# Side-chain edits to a nanobody against a Streptomyces endonuclease domain-containing protein

The target was an endonuclease domain-containing protein from Streptomyces, possibly just one domain of it.

Target sequence: MPDEDPVELLVAWQAGRCAGCGHAFHSDAVVDHCHETGLVRGLLCTQCNNAEGIAPPRHPRWFRYRTMPPALILGLHLQYGKPVRRRLVQLVAEVEGSAIQGG

Starting nanobody: EVQLVESGGGLVQPGGSLRLSCAASGVTYRILAHGWFRQAPGKGREFVATHLSFDGIDRTNYADSVKGRFTISRDNAGNSVYLQMNSLRAEDTAVYYCLFIAGVSGNLVNANFYWGQGTQVTVSS

Predicted starting complex, target first:
Amino acid sequence: MPDEDPVELLVAWQAGRCAGCGHAFHSDAVVDHCHETGLVRGLLCTQCNNAEGIAPPRHPRWFRYRTMPPALILGLHLQYGKPVRRRLVQLVAEVEGSAIQGG
Amino acid sequence: EVQLVESGGGLVQPGGSLRLSCAASGVTYRILAHGWFRQAPGKGREFVATHLSFDGIDRTNYADSVKGRFTISRDNAGNSVYLQMNSLRAEDTAVYYCLFIAGVSGNLVNANFYWGQGTQVTVSS
Repeated sequence: MPDEDPVELLVAWQAGRCAGCGHAFHSDAVVDHCHETGLVRGLLCTQCNNAEGIAPPRHPRWFRYRTMPPALILGLHLQYGKPVRRRLVQLVAEVEGSAIQGG
Repeated sequence: EVQLVESGGGLVQPGGSLRLSCAASGVTYRILAHGWFRQAPGKGREFVATHLSFDGIDRTNYADSVKGRFTISRDNAGNSVYLQMNSLRAEDTAVYYCLFIAGVSGNLVNANFYWGQGTQVTVSS
């Protein structure tokens, strides 16, 4: 079921963590996309989203992310837009809520 | 330690075929994904294909430029991966690198990326 839903698959692969720094999201998840194709690349925290945007082409972290973003690894072709962005942010918030409550 | 050795490259005429192999040794971590990248002279490393194998997922993806011509596969143990390249074109000329991604699926940032040393593919008349 999650492996058939591209939005759920992306959230599962990242496990509620930023693809740039690895820290769990704290209501700061941003849906990153390629401006040339409009395709979603992955989920970044606000700080990493800004850092990726200004990083030089050969920056070790951002070169890896740009050449192997989560969406590409998963074979997802998600066109960026309000419905997809809302869905992704909602699913991330659910993971954050589950982790915070801990049981 | 994990080591990847690519082989199968060479010189081939346009329209020809090659089969690249990538043998992994020292694999002690769960393999989440494997794939192929290439780098032409004066260019950056370009995505070619990936195969996902995590949490019951078994899925492949190809770059648009190679769809229908290239096929990624693996042996049953997953320690060797292959790229069958058919209908080769001059623009496929590059050094081809295999990639293994190993780790725990819930900890993507700490996943290990293992790159091979590369094998040259040259498509020329």

Nothing was measured experimentally, and all structures and binding effects are computational predictions.

## CDR3 and CDR2 along the target's helices

The first step changed the nanobody's Phe113 to Tyr (numbering is sequential along each chain), with a neutral predicted effect. This CDR3 ring lay against the target's Arg64 and Met68, and tyrosine kept both while also reaching Ile73. The hydroxyl seemed tolerated but offered no advantage, so the starting design remained the parent, the best design so far and the basis for the next edit.

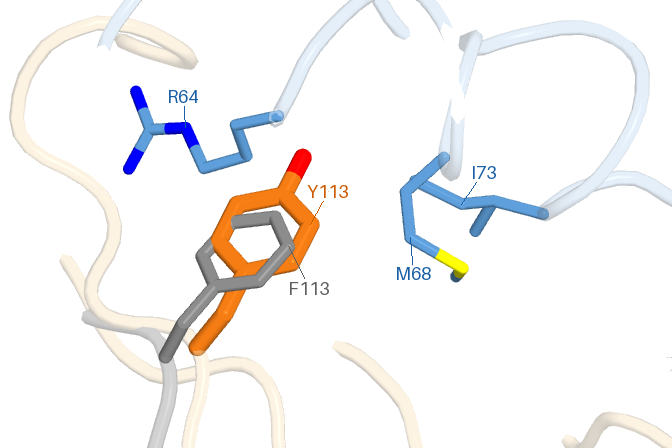
Phe113 to Tyr beside target Arg64, Met68 and Ile73, with the old side chain gray, the new one orange and target residues blue. In every panel, a dashed line is a polar contact in that particular model; the description keeps to bonds found in a majority of the models.

Changing Thr50 to Gly in CDR2 had a strongly negative predicted effect. Threonine had only grazed the target's Ile73, yet the variant could not be placed reliably on the target. So slight a contact hardly explains this, although glycine may have loosened the strand supporting CDR2.

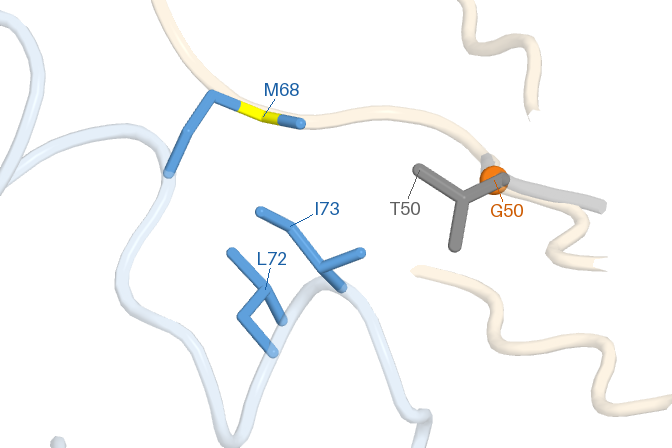
Thr50 to Gly, overlaid on the parent's pose near target Met68, Leu72 and Ile73.

The next step combined Phe54 to Tyr in CDR2 with Ala111 to Val in CDR3, and the predicted effect was negative. Phe54 had rested on the target's Trp13, while the backbone of Ala111 hydrogen-bonded to target Arg64. The variant's binding mode was uncertain, and neither the added hydroxyl nor the branched valine could be singled out as the cause.

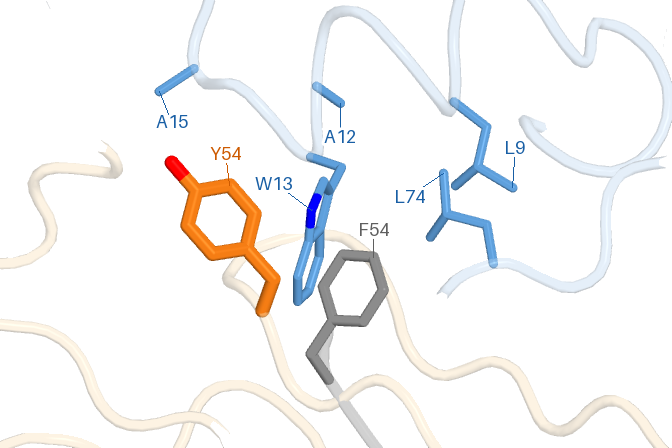
Phe54 to Tyr near target Leu9, Ala12, Trp13 and Leu74.

## CDR3 around Trp13

For Leu108 to Tyr, the predicted effect was positive. Leucine had contacted only the target's Trp13. Tyrosine kept that contact and extended to Ala19, Pro70 and Ile73, hydrogen-bonding to the backbone of target Met68 while its own backbone bonded to Arg64. A broad ring tipped with a hydroxyl apparently suited a nonpolar site with a backbone partner within reach. This design became the parent.

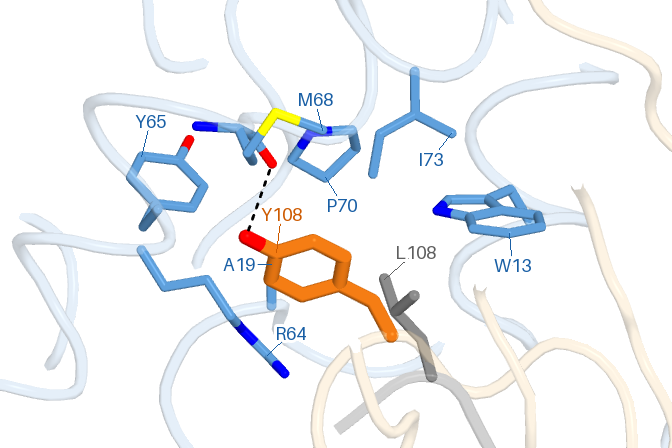
Leu108 to Tyr among target Trp13, Ala19, Arg64, Met68, Pro70 and Ile73.

Ile101 to Met together with Tyr108 to Val, both in CDR3, gave a strongly negative predicted effect. Ile101 had touched the target's Trp13 and Ile73, sharing them with Tyr108, and the variant had no dependable pose. Valine lacks tyrosine's reach and hydroxyl, but this step alone could not separate the edits.

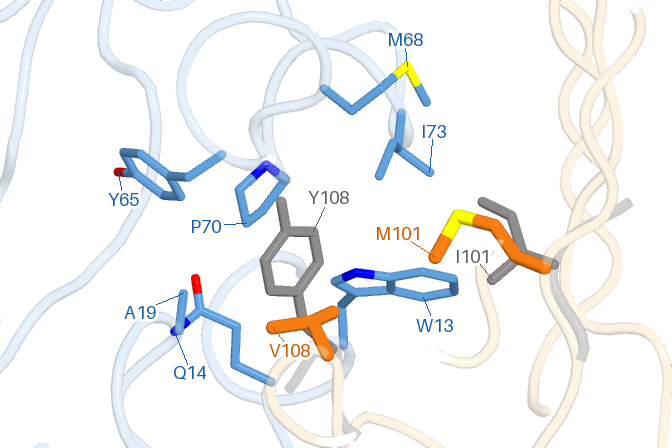
Tyr108 to Val and Ile101 to Met near target Trp13, Met68, Pro70 and Ile73.

The predicted effect of Gly106 to Ser was neutral. Glycine had skimmed the target's Trp13, Gln14 and Ala15, whereas serine hydrogen-bonded to the backbone of Ala12. Such a bond may only replace one made with water, and the edit was not kept.

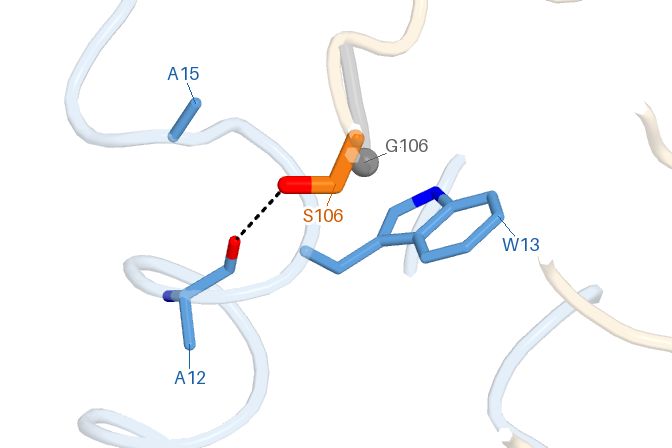
Gly106 to Ser beside target Ala12, Trp13 and Ala15.

## CDR2 near Leu9 and CDR3 near Trp13

Ile57 to Trp, in CDR2, was neutral in its predicted effect. Tryptophan retained isoleucine's contact with target Leu9 and added Asp3. Meanwhile the nanobody's Phe54 gained a contact with Leu9 and its Arg59 lost one, suggesting that the extra bulk mostly redistributed the packing. The parent stood.

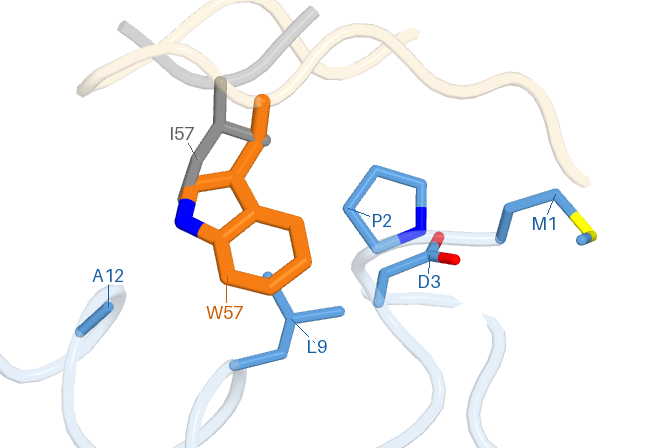
Ile57 to Trp near target Asp3, Leu9 and Ala12.

Pairing Gly106 to Ile with Tyr108 to Gln produced a negative predicted effect. Ile106 only brushed the target's Trp13 and Gln14, much as glycine had. Gln108 held no consistent contact, giving up all of tyrosine's packing and hydrogen bonds. That loss was the likelier cause, though neither edit was tested alone.

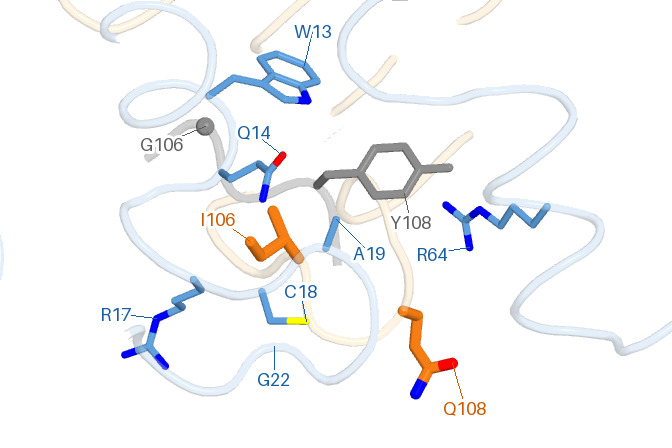
Tyr108 to Gln and Gly106 to Ile near target Trp13, Gln14, Ala19 and Arg64, with the parent overlaid on the new pose.

With Leu52 to Glu in CDR2, the predicted effect was strongly negative. Leucine had sat against the target's Leu9 and Leu74, and the variant found no convincing placement. A carboxylate among these hydrophobic side chains would probably shed its water without gaining a compensating partner.

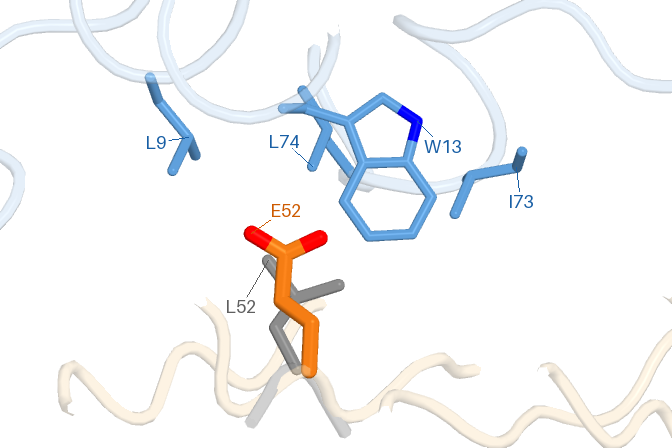
Leu52 to Glu, overlaid on the parent's pose near target Leu9, Trp13, Ile73 and Leu74.

Ala111 to Trp carried a negative predicted effect. The new ring reached target Trp13, but the backbone hydrogen bond from position 111 to Arg64 disappeared. The nanobody's Leu52 also gained contact with Trp13, while its Leu32 lost Trp13 and its Ile57 lost Leu9. The large side chain seemed to disturb a fit that alanine allowed.

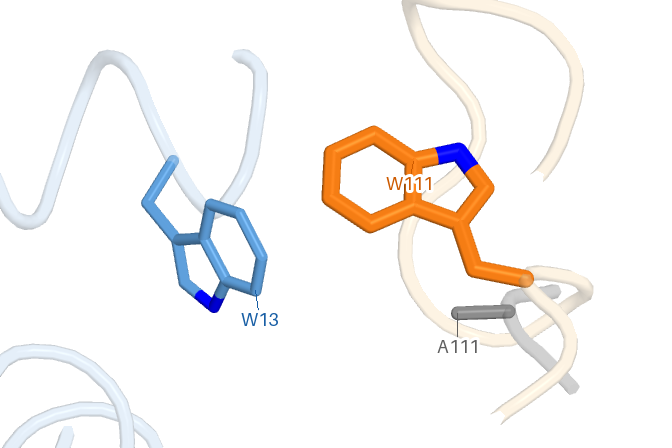
Ala111 to Trp beside target Trp13.

When the edit was Gly106 to Leu, the predicted effect was neutral. Like glycine, leucine made only glancing contact, here with target Trp13 and Ala15. Elsewhere, the nanobody's Phe54 picked up Leu74 and its Tyr108 picked up Pro69, while its Ala33 lost Trp13. With serine also neutral, position 106 looked like a tolerant edge, and glycine stayed.

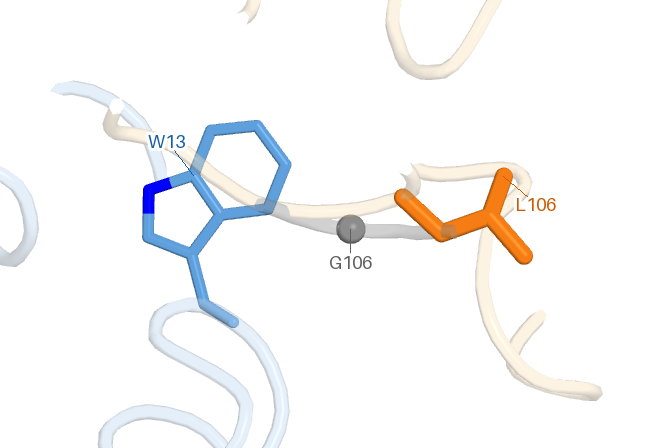
Gly106 to Leu beside target Trp13.

## CDR3 between Trp13 and Met68

Ser105 to Ile and Phe113 to Gln, made together, had a negative predicted effect. Isoleucine met the target's Trp13 and Ala15, where serine had made no lasting contact. Glutamine, however, gave up the ring's packing against Arg64 and Met68 and only grazed Ile73. The nanobody also lost its Leu32 contact with Trp13, its Val109 contact with Ala19 and the Tyr108 backbone bond to Arg64. These losses apparently outweighed the gain, whichever edit caused them.

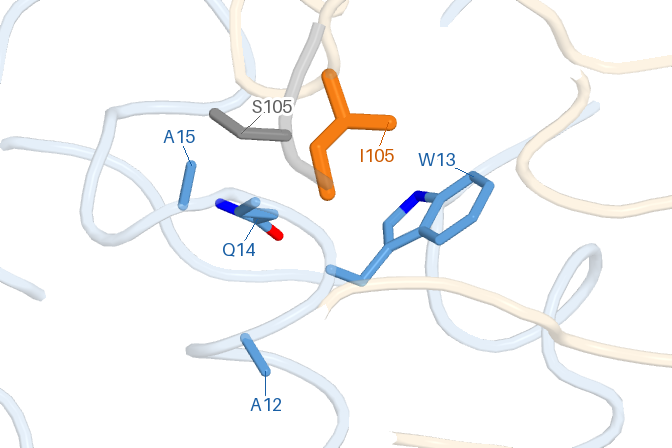
Ser105 to Ile near target Ala12, Trp13, Gln14 and Ala15, with the parent overlaid on the new pose.

Ile101 to Met on its own had a positive predicted effect. Methionine touched the same target residues as isoleucine, Trp13 and Ile73, but its surroundings changed. The nanobody's Arg59 and Asn61 gained hydrogen bonds to the backbones of target Leu74 and Leu72 respectively, and its Leu52 moved from Leu9 to Trp13, while Ala33 and Phe47 each lost a contact. The flexible, unbranched side chain may have let the surfaces settle together better. Met101 entered the parent, and the result pointed to Val108 as the likely problem in their earlier pairing.

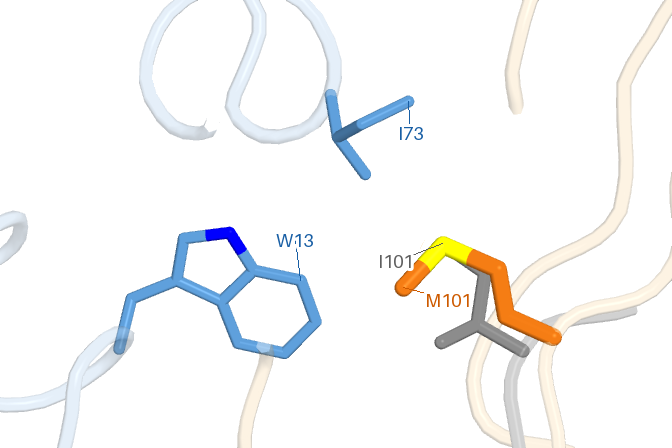
Ile101 to Met beside target Trp13 and Ile73.

Gly103 to Leu had a strongly negative predicted effect. This glycine had no regular contact with the target, yet the variant lacked a trustworthy pose. Contacts did not explain the result; CDR3 may need glycine's small size or backbone freedom here.

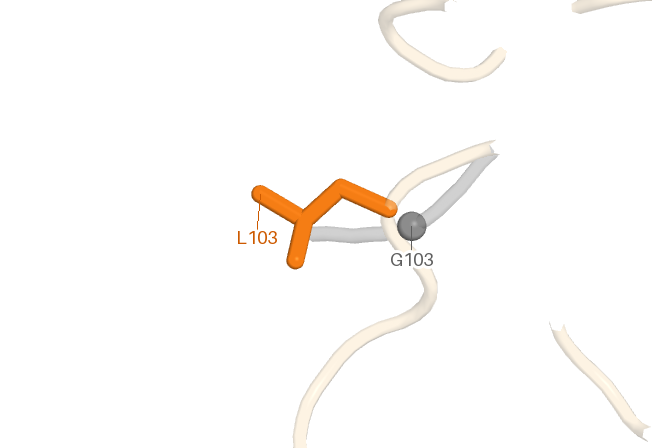
Gly103 to Leu, overlaid on the parent's pose, with no target residue close enough to be drawn.

The predicted effect of Leu99 to Ile with Ala111 to Pro was strongly negative. Leu99 had lain against target Met68, Ala111 had supplied its backbone bond to Arg64, and the variant could not be positioned with confidence. Proline restricts the backbone and removes its amide hydrogen, while isoleucine branches closer to the backbone than leucine, so either could have upset the fit.

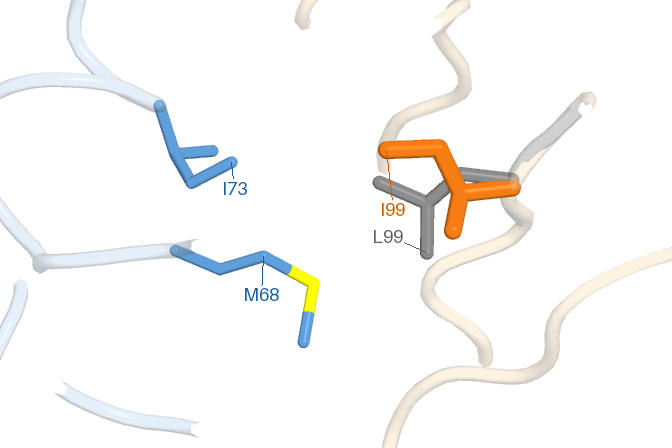
Leu99 to Ile, overlaid on the parent's pose near target Met68 and Ile73.

## Around Arg64

For Phe113 to Glu, the predicted effect was strongly negative. Glutamate formed a salt bridge with the target's Arg64 but lost the ring's packing against Arg64 and Met68. The nanobody's Leu99 also left Met68, and its Arg59 and Asn61 lost their bonds to the target backbone. A new bond from Asn61 to the Leu74 backbone and regained contacts at Ala33 and Phe47 apparently did not compensate.

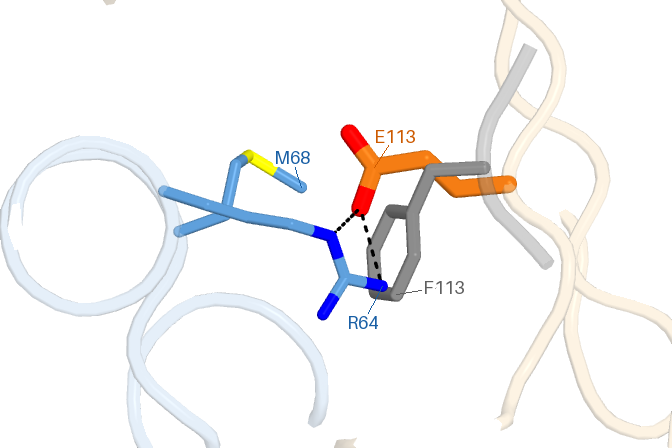
Phe113 to Glu beside target Arg64 and Met68.

Val104 to Pro combined with Phe113 to Glu had a strongly positive predicted effect. Neither valine nor proline at 104 touched the target consistently, but this time Glu113 both formed the salt bridge and kept the packing against Arg64 and Met68. The nanobody's Met101 shifted from Trp13 to Met68 and its Tyr108 gained packing against Arg64, although Arg59 lost its bond to the Leu74 backbone.

Only Pro104 distinguished this variant from the previous one, so it may have stiffened CDR3 in a shape that suited the glutamate. Proline was never tested alone, leaving open how much Glu113 added. Both edits passed into the parent.

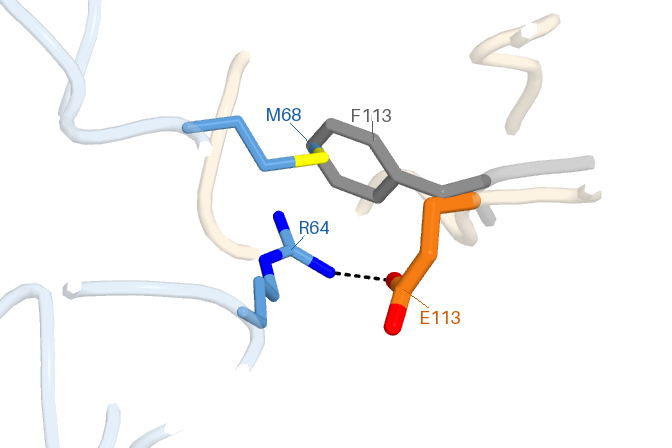
Phe113 to Glu, from the variant also carrying Pro104, beside target Arg64 and Met68.

A strongly negative predicted effect followed Leu52 to Ile with Tyr108 to Asp. Ile52 kept the target's Ile73 and Leu74 but lost Trp13. Asp108 made no stable contact, forfeiting tyrosine's packing and its hydrogen bonds to Trp13, Arg64 and Met68. The pose shifted, and the salt bridge from the nanobody's Arg59 to target Glu4 was among the other losses. A short, charged side chain in tyrosine's largely nonpolar site was the more plausible cause, though it was not isolated.

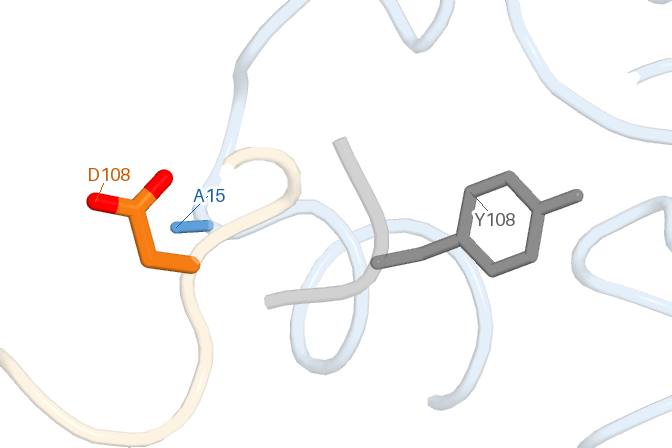
Tyr108 to Asp near target Ala15, with the parent overlaid on the new pose.

Asn112 to Arg, in CDR3, had a negative predicted effect. Asparagine had lightly touched the target's Arg64, whereas arginine made no persistent contact. The nanobody's Trp115 lost target Thr67, while its Arg59 regained the bond to the Leu74 backbone. Repulsion from Arg64 may have contributed, and the edit was dropped.

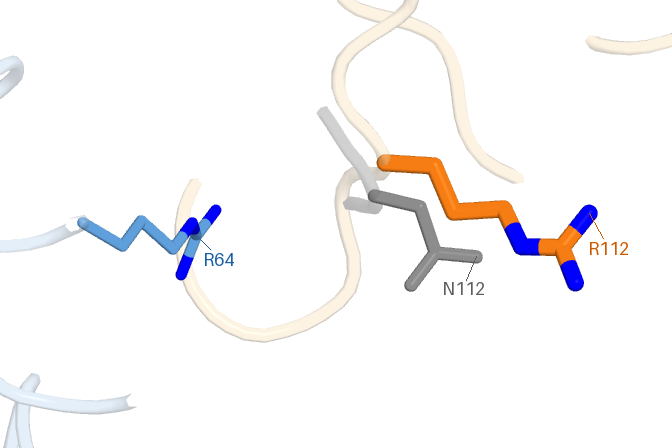
Asn112 to Arg near target Arg64.

## What the predictions favor on this target

The best design carried Ile101 to Met, Val104 to Pro, Leu108 to Tyr and Phe113 to Glu. Relative to the start, the predicted effect was strongly positive, and its interface was modelled with confidence.

Final nanobody: EVQLVESGGGLVQPGGSLRLSCAASGVTYRILAHGWFRQAPGKGREFVATHLSFDGIDRTNYADSVKGRFTISRDNAGNSVYLQMNSLRAEDTAVYYCLFMAGPSGNYVNANEYWGQGTQVTVSS

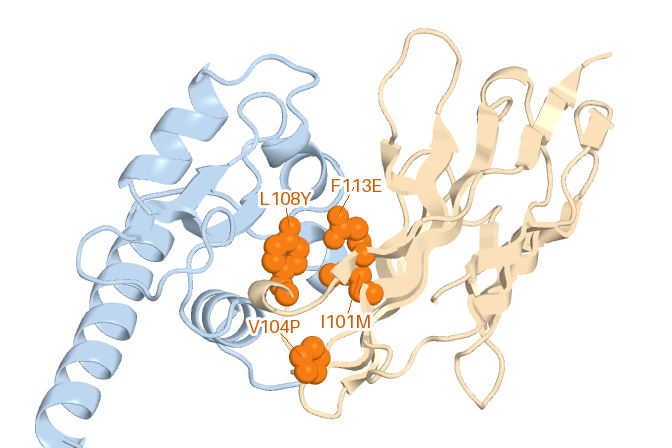
The whole final complex, with the target pale blue, the nanobody pale orange and side chains that differ from the start as orange spheres.

The predictions favored covering the target's hydrophobic surface around Trp13, Met68, Ile73 and Leu74, with polar bonds to Arg64 and nearby backbone. On the nanobody, position 108 did best as tyrosine, which bridged Trp13 and the Met68 region. Methionine suited 101, and the favored design kept nonpolar Leu32, Leu52 and Phe54 against Trp13, with Leu99 and Trp115 against Met68. Its Arg59 paired with target Glu4, and its Asn61 bonded to the Leu72 backbone.

Position 113 appeared to need packing against Arg64 and Met68, supplied by an aromatic ring or by glutamate accompanied by Pro104. Small Ala111 was favored for its backbone bond to Arg64, and Thr50 and Gly103 were best left alone despite little direct contact. Extra bulk at 57 or 106 brought no predicted benefit. The predictions argued against glutamate at 52, arginine at 112, smaller or charged replacements for Tyr108, and a salt bridge gained at the expense of packing.